# Editing a minibinder against V-type ATPase subunit F

The starting design is a 68-residue helical minibinder that rests its second and third helices on subunit F of the V-type H+-transporting ATPase (ntpF).

Target sequence: MRIVAIGSRVFTTSFQLGGVEGLKVDISLEALTEINKLIEKNDVGLILLSDDIAKDIQKKLIEIRAKTPIPLIFELPTPGSKKKKIDYRALFNQSLGV

Starting binder: DFKELLKEKQKIAKKKIKQSSNEEEKWLAAYSPLGIFLKDIFENVDDPEERMELIIEVIEDMPDVLLN

Binder helix 2 runs from the target's Val10, Phe11 and Phe15 to its Leu46 and Leu48. Helix 3 covers the target's Phe74, Tyr88, Arg89 and Phe92 and reaches Lys83. Nothing here was measured in a lab: structures and outcomes alike are computer predictions.

Each variant is made from the incumbent, the best design so far, and compared with it. Edited residues are always the binder's, and the residues they touch are the target's.

## Leu28Ala + Tyr31Trp + Gly35Ile

Leu28 lies against Ser14 and Leu17, and Gly35 only grazes the target. Tyr31 touches Phe11, Phe15 and Leu76 and hydrogen-bonds to the Pro77 backbone. What comes of shrinking Leu28 and enlarging the other two?

Little change is expected. Ala28 keeps leucine's partners and Ile35 settles on Phe15, Gly18 and Val20, while Trp31 loses Phe11 and the hydrogen bond. Gains and losses may cancel.

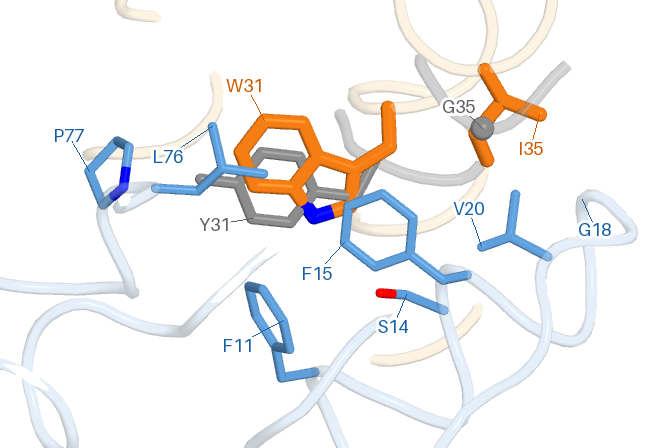
Tyr31Trp and Gly35Ile near the target's Phe15, Val20 and Pro77, with old side chains gray, new ones orange and target residues blue. Throughout, dashed lines are the polar contacts of just the one model drawn; a bond that most other predictions lack is treated as absent in the text.

## Leu34Asp + Ile36Thr

Leu34 touches Phe15, and Ile36 touches Gly18. What if both become polar?

The variant is expected to match the incumbent. Asp34 has no lasting contact, while the backbone of Thr36 hydrogen-bonds to that of Gly18. Neither original contact seems essential.

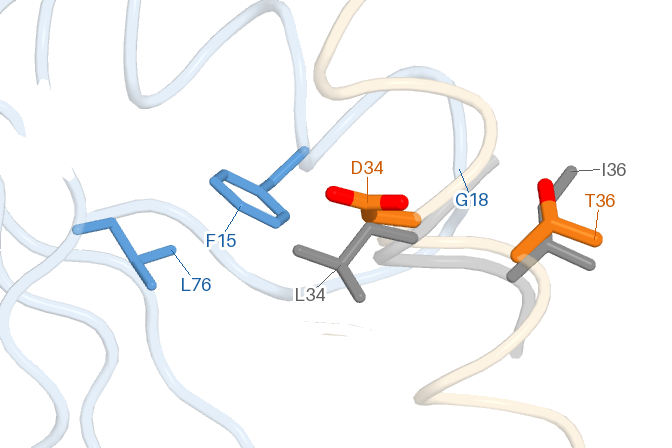
Ile36Thr and Leu34Asp beside the target's Phe15, Gly18 and Leu76.

## Ser32Leu + Lys39Tyr + Glu60Ile + Leu67Phe

Ser32 skims Ser14, Leu17 and Gly18, Lys39 rests on Gly19, Glu60 has a backbone hydrogen bond with Lys83, and Leu67 leans on that same lysine. How do greasier side chains fare?

They are expected to make no real difference. Leu32 reaches Leu17, Tyr39 stays on Gly19, Phe67 moves to Pro77 and Ile60 loses touch. The variant appears to trade contacts of similar worth.

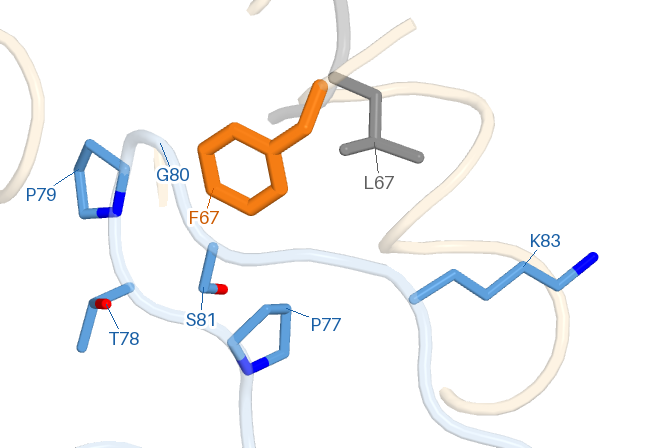
Leu67Phe by the target loop from Pro77 to Lys83.

## Leu28Tyr + Tyr31Phe + Glu49Ala

Leu28 meets Ser14 and Leu17, Tyr31 bonds to the Pro77 backbone, and Glu49 touches Phe92. What follows from adding a ring, removing a hydroxyl and trimming the acid?

The prediction stays level. Tyr28 adds Thr13, Ala49 hardly reaches Phe92, and Phe31 sits on Phe11, Ser14 and Phe15 without the hydrogen bond. In this setting, that bond looks dispensable.

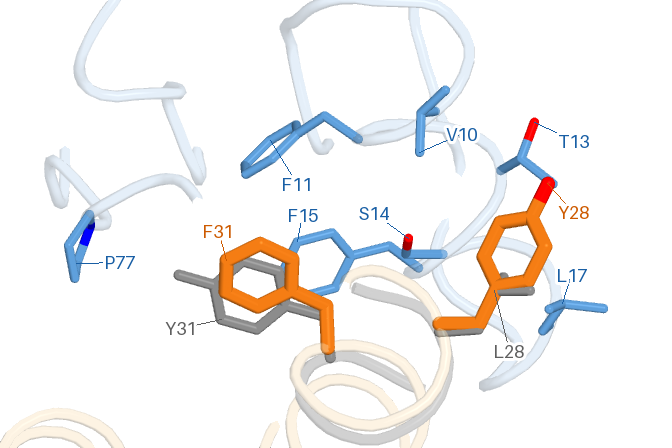
Tyr31Phe and Leu28Tyr near the target's Phe11, Ser14, Phe15 and Leu17.

## Glu24Asn + Glu49Leu + Leu66Lys

Glu24 touches Val10 and forms a salt bridge with Arg9, Glu49 lies on Phe92, and Leu66 brushes Pro77. What does removing two acids and adding a lysine do?

It is expected neither to help nor to hurt. Asn24 lets go of the target, Lys66 grazes Gly80, and Leu49 covers Phe92 and Leu96. Exposed salt bridges compete with water, so this one may be cheap to lose.

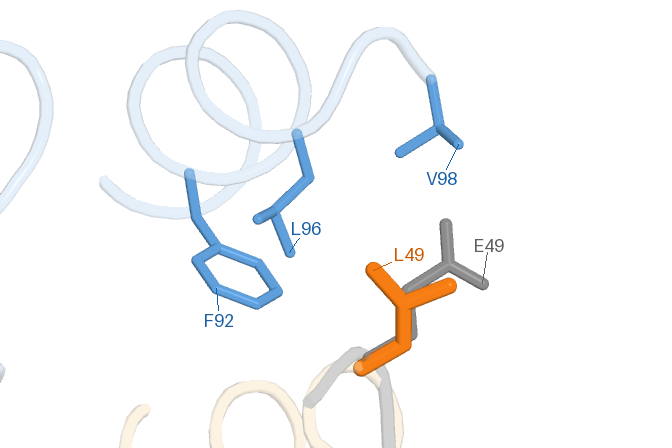
Glu49Leu beside the target's Phe92, Leu96 and Val98.

## Gly35Ala + Lys39Arg

Gly35 sits just off Phe15, Gly18 and Val20, and Lys39 rests on Gly19. Do slightly larger side chains matter?

No appreciable effect is expected. Ala35 closes onto those nearby residues, and Arg39 adds a hydrogen bond to the Gly18 backbone. The contacts do not explain why nothing is gained.

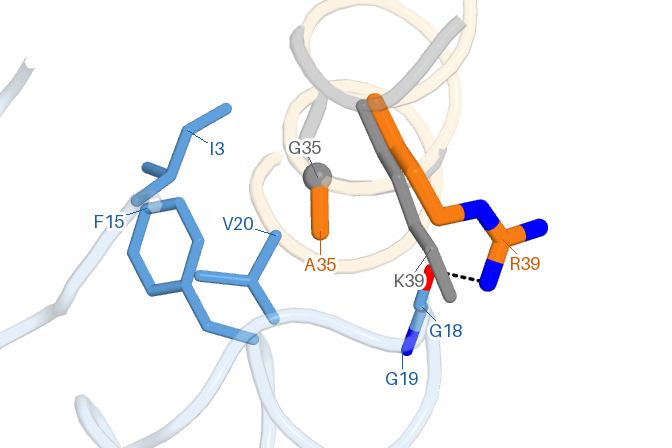
Lys39Arg and Gly35Ala near the target's Phe15, Gly18, Gly19 and Val20.

## Tyr31Met + Ser32His

Tyr31 lies among Phe11, Phe15 and Leu76, while Ser32 hovers by Ser14, Leu17 and Gly18. What if they become methionine and histidine?

This pair is expected to be neutral, so the starting design remains the incumbent. Met31 touches Phe15 and Pro77, and His32 only brushes Gly18. The binder's Trp27 picks up a hydrogen bond to the Pro77 backbone, perhaps standing in for tyrosine's.

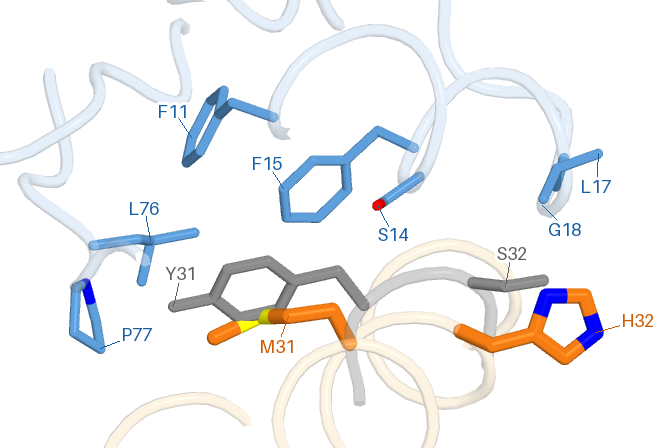
Tyr31Met and Ser32His near the target's Phe15, Gly18 and Pro77.

## Trp27Met + Lys39Arg + Leu67Val

Trp27 fits among Val10, Phe11, Thr78 and Pro79, Lys39 touches Gly19, and Leu67 touches Lys83. What happens with methionine, arginine and valine in their places?

The variant is expected to help greatly and becomes the incumbent, carrying all three edits forward. Met27 keeps tryptophan's partners, Arg39 bonds to the Gly18 backbone and adds Val20, and Val67 touches Pro77, Ser81 and Lys83. Flexible methionine may fit between the target's helix and loop more easily than a rigid ring. No edit is isolated, though Arg39 brought no gain alongside Ala35.

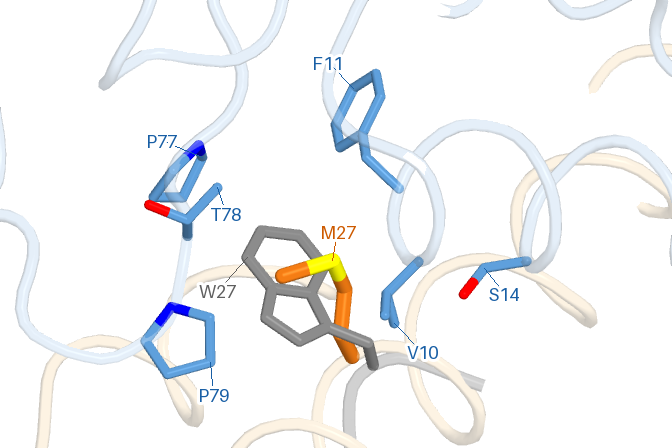
Trp27Met among the target's Val10, Phe11, Thr78 and Pro79.

## Leu34Phe + Ile56Gln

Leu34 touches Phe15, and Ile56 sits against Phe74, Tyr88 and Arg89. How does a ring at the first and an amide at the second turn out?

The pair is expected to hurt. Phe34 adds Leu76, but Gln56 leaves Phe74 and scarcely reaches Tyr88 or Arg89. A polar group probably covers this aromatic patch poorly.

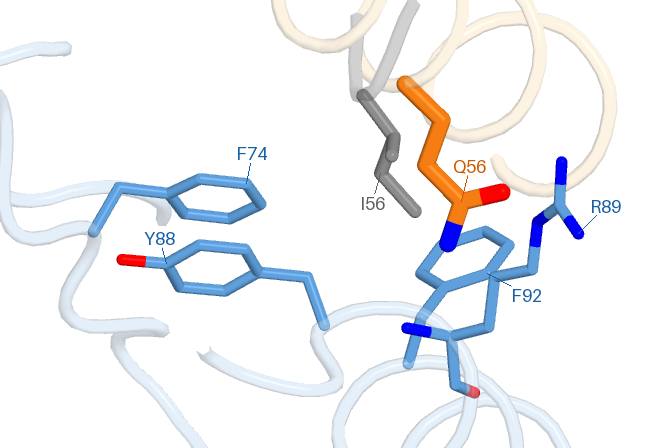
Ile56Gln facing the target's Phe74, Tyr88, Arg89 and Phe92.

## Met27Leu + Tyr31Trp + Arg39Glu

Met27 spans Val10, Phe11, Thr78 and Pro79. Tyr31 and Arg39 bond to the backbone at Pro77 and Gly18, respectively. What if all three change?

The incumbent stays, because this is expected to hurt. Leu27 keeps only Val10 and Pro79, and both hydrogen bonds disappear; glutamate cannot donate one as arginine does. An earlier variant tolerated Trp31, so the other edits, or the combination, may be responsible.

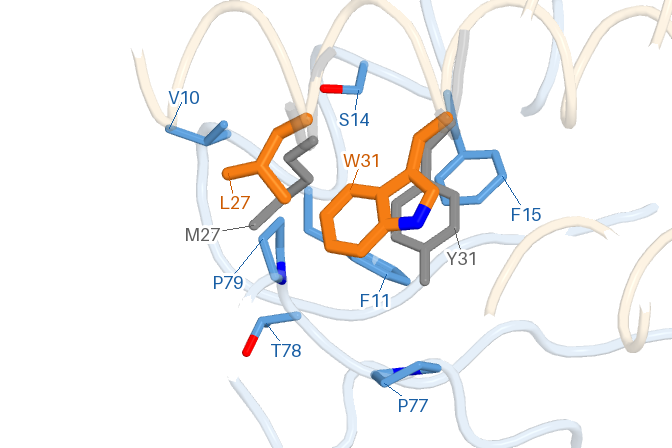
Tyr31Trp and Met27Leu near the target's Val10, Phe11, Phe15 and Pro79.

## Leu34Ile + Met52Ala + Ile55Phe + Leu66Tyr

Leu34 touches Phe15, Met52 reaches Leu72, Phe74 and Phe92, Ile55 touches Phe74, and Leu66 skims the loop around Pro79. What comes of redistributing their bulk?

It is expected to hurt. Ile34 keeps Phe15, Ala52 keeps only Phe92, Phe55 adds Leu46, and Tyr66 spreads along the loop, hydrogen-bonding to Ser81 and the Thr78 backbone. Meanwhile the binder's Met27 loses Thr78 and its Tyr31 loses Leu76, so the new contacts may come at the expense of better ones.

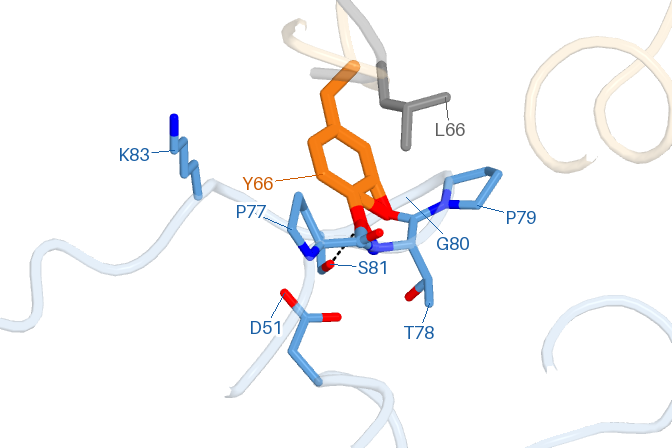
Leu66Tyr along the target loop from Pro77 to Lys83.

## Gly35Ala + Pro63Val

Gly35 still falls just short of Phe15, Gly18 and Val20, and Pro63 rests on Pro77. What if the binder's helices lose this glycine and proline?

This is expected to help, and both edits pass into the new incumbent. Ala35 fills the gap and Val63 stays on Pro77, while the binder's Ile56 gains Phe92 and its Ile59 gains Tyr88. Glycine and proline both tend to destabilize helices, so steadier helices are a plausible reason. Ala35 was part of a neutral pair earlier and cannot take the credit alone.

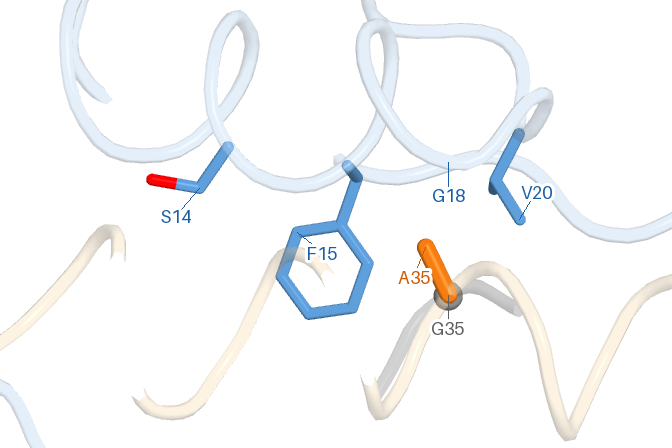
Gly35Ala facing the target's Ser14, Phe15, Gly18 and Val20.

## Leu38Tyr + Met52Lys + Glu60Phe + Leu66Gln

Leu38 now lies loosely by Ile3, Phe15 and Leu48, Met52 touches Leu72 and Phe92, Glu60 grazes Tyr88, and Leu66 touches Pro79. How do two rings, a charge and an amide fare?

They are expected to hurt badly. The binder can no longer be placed reliably, so there are no new contacts to read. Tyr38 may be too large, or Lys52 may force a charge against hydrophobic residues.

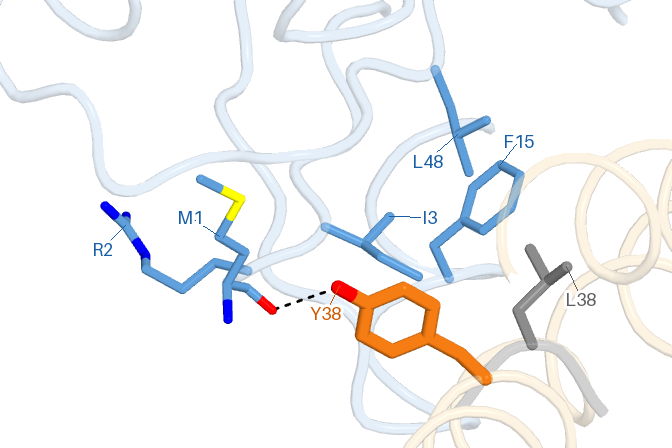
Leu38Tyr near the target's Ile3, Phe15 and Leu48.

## Ser20Val + Asp40Ala + Met52Ala + Val67Gln

The binder's Ser20, in a loop, and Asp40, in helix 2, have no lasting target contact. Met52 touches Leu72 and Phe92, and Val67 touches Pro77. What do these edits achieve?

Together they are expected to help, and all four join the incumbent. Positions 20 and 40 still stay clear of the target, Ala52 keeps Phe92, and Gln67 keeps Pro77. The binder's Leu38 regains Leu46 and Leu48, suggesting better seating. Ala52 also appeared in a losing variant, so its own contribution is unclear.

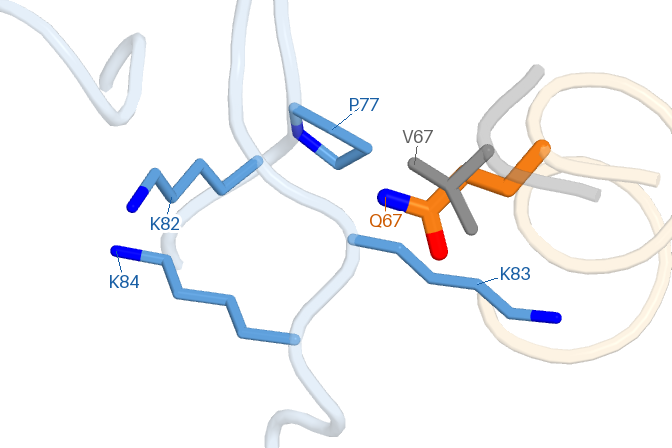
Val67Gln near the target's Pro77 and Lys83.

## Leu28Ala + Leu38Trp + Ile56Leu + Leu66Ala

Leu28 touches Ser14, Leu38 sits on Leu46 and Leu48, Ile56 meets Phe74, Tyr88, Arg89 and Phe92, and Leu66 brushes Pro77. What if they change size or shape but stay nonpolar?

The variant is expected to hurt severely. Trp38 adds Phe15 and Leu76, Leu56 keeps isoleucine's partners, and both alanines are left with little or no contact. The binder's Glu23 loses Pro79 and Gly80, and its Met27 loses Val10. The large ring may pry helix 2 out of position.

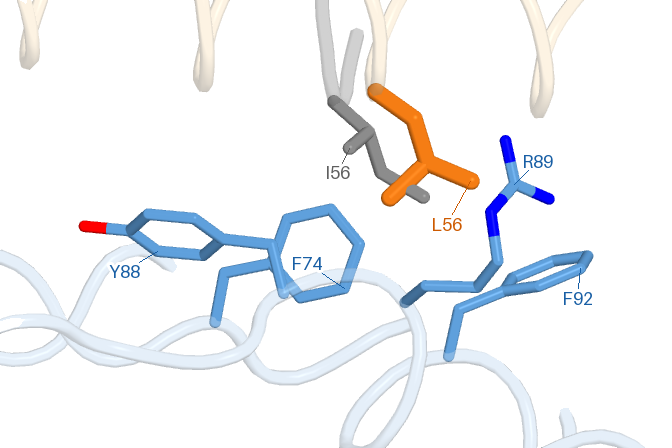
Ile56Leu against the target's Phe74, Tyr88, Arg89 and Phe92.

## Glu24Tyr + Leu34Ile + Ile56Glu + Glu60Ala

Glu24 now only grazes Val10 and Pro79, Leu34 touches Phe15, Ile56 covers the aromatic patch beside Arg89, and Glu60 touches Tyr88. What happens when this set puts an acid at 56?

It is expected to hurt a great deal. Tyr24 meets Val10, Ile34 keeps Phe15, and Glu56 forms a salt bridge with Arg89, but Glu56 and Ala60 largely give up Tyr88. The bridge probably fails to repay the cost of a charge against aromatic rings.

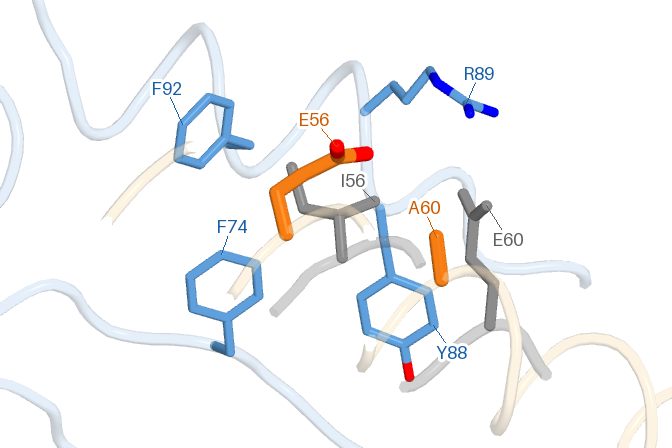
Ile56Glu and Glu60Ala near the target's Phe74, Tyr88, Arg89 and Phe92.

## Glu24Met + Tyr31Phe + Leu66Ala

Glu24 and Leu66 touch the target only lightly, while Tyr31 holds Phe11, Phe15, Leu76 and the Pro77 backbone. What comes of methionine, phenylalanine and alanine here?

This is expected to hurt heavily. Met24 touches Val10, Ala66 grazes Pro79, and Phe31 keeps the packing but not the hydrogen bond. The binder's Glu23 also loses its bond to Gly80. A looser hold on the loop may be the cause, but Phe31 was tolerated earlier, and the contacts do not fully explain so large a drop.

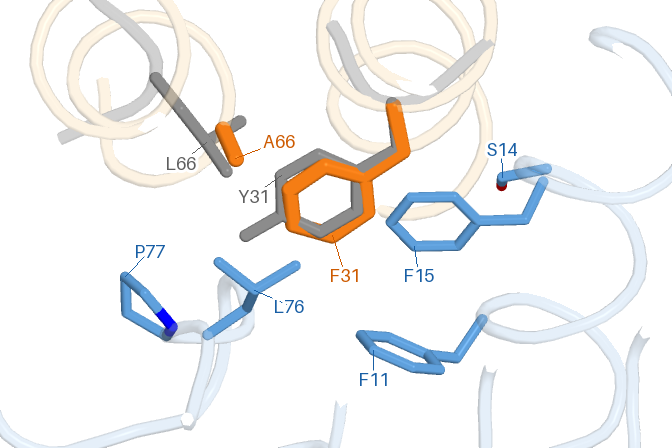
Tyr31Phe and Leu66Ala near the target's Phe11, Phe15, Leu76 and Pro77.

## What does this target want from a binder?

The best design carries Ser20Val + Trp27Met + Gly35Ala + Lys39Arg + Asp40Ala + Met52Ala + Pro63Val + Leu67Gln. It has a confidently modelled interface and is predicted to be far better than the start.

Final binder: DFKELLKEKQKIAKKKIKQVSNEEEKMLAAYSPLAIFLRAIFENVDDPEERAELIIEVIEDMVDVLQN

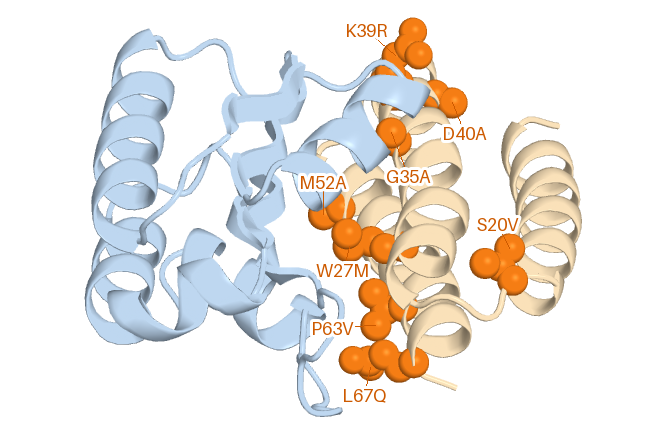
The final complex, with the target pale blue, the binder pale orange and side chains that differ from the start as orange spheres.

Because edits came in groups, the preferences at single positions are inferences. On binder helix 2, the predictions favor a flexible methionine at 27 between the target's Phe11 and Pro79, a small alanine at 35 against its Phe15, and an arginine at 39 bonding to its Gly18 backbone. Binder Leu38 and the unedited Phe42 cover the hydrophobic surface around the target's Leu46. Tyrosine at 31 is the safer choice, although the starting design tolerates substitutes.

On helix 3, they favor isoleucines at 55, 56 and 59 over the target's Phe74 and its neighbors, with valine at 63 and glutamine at 67 against its Pro77. Alanine suffices at 52.

They disfavor large rings at 38, polar or charged side chains at 56, and probably lysine at 52 and alanine at 66. Extra contacts and salt bridges are no guarantee: the predictions favor modest side chains that let both helices sit well together.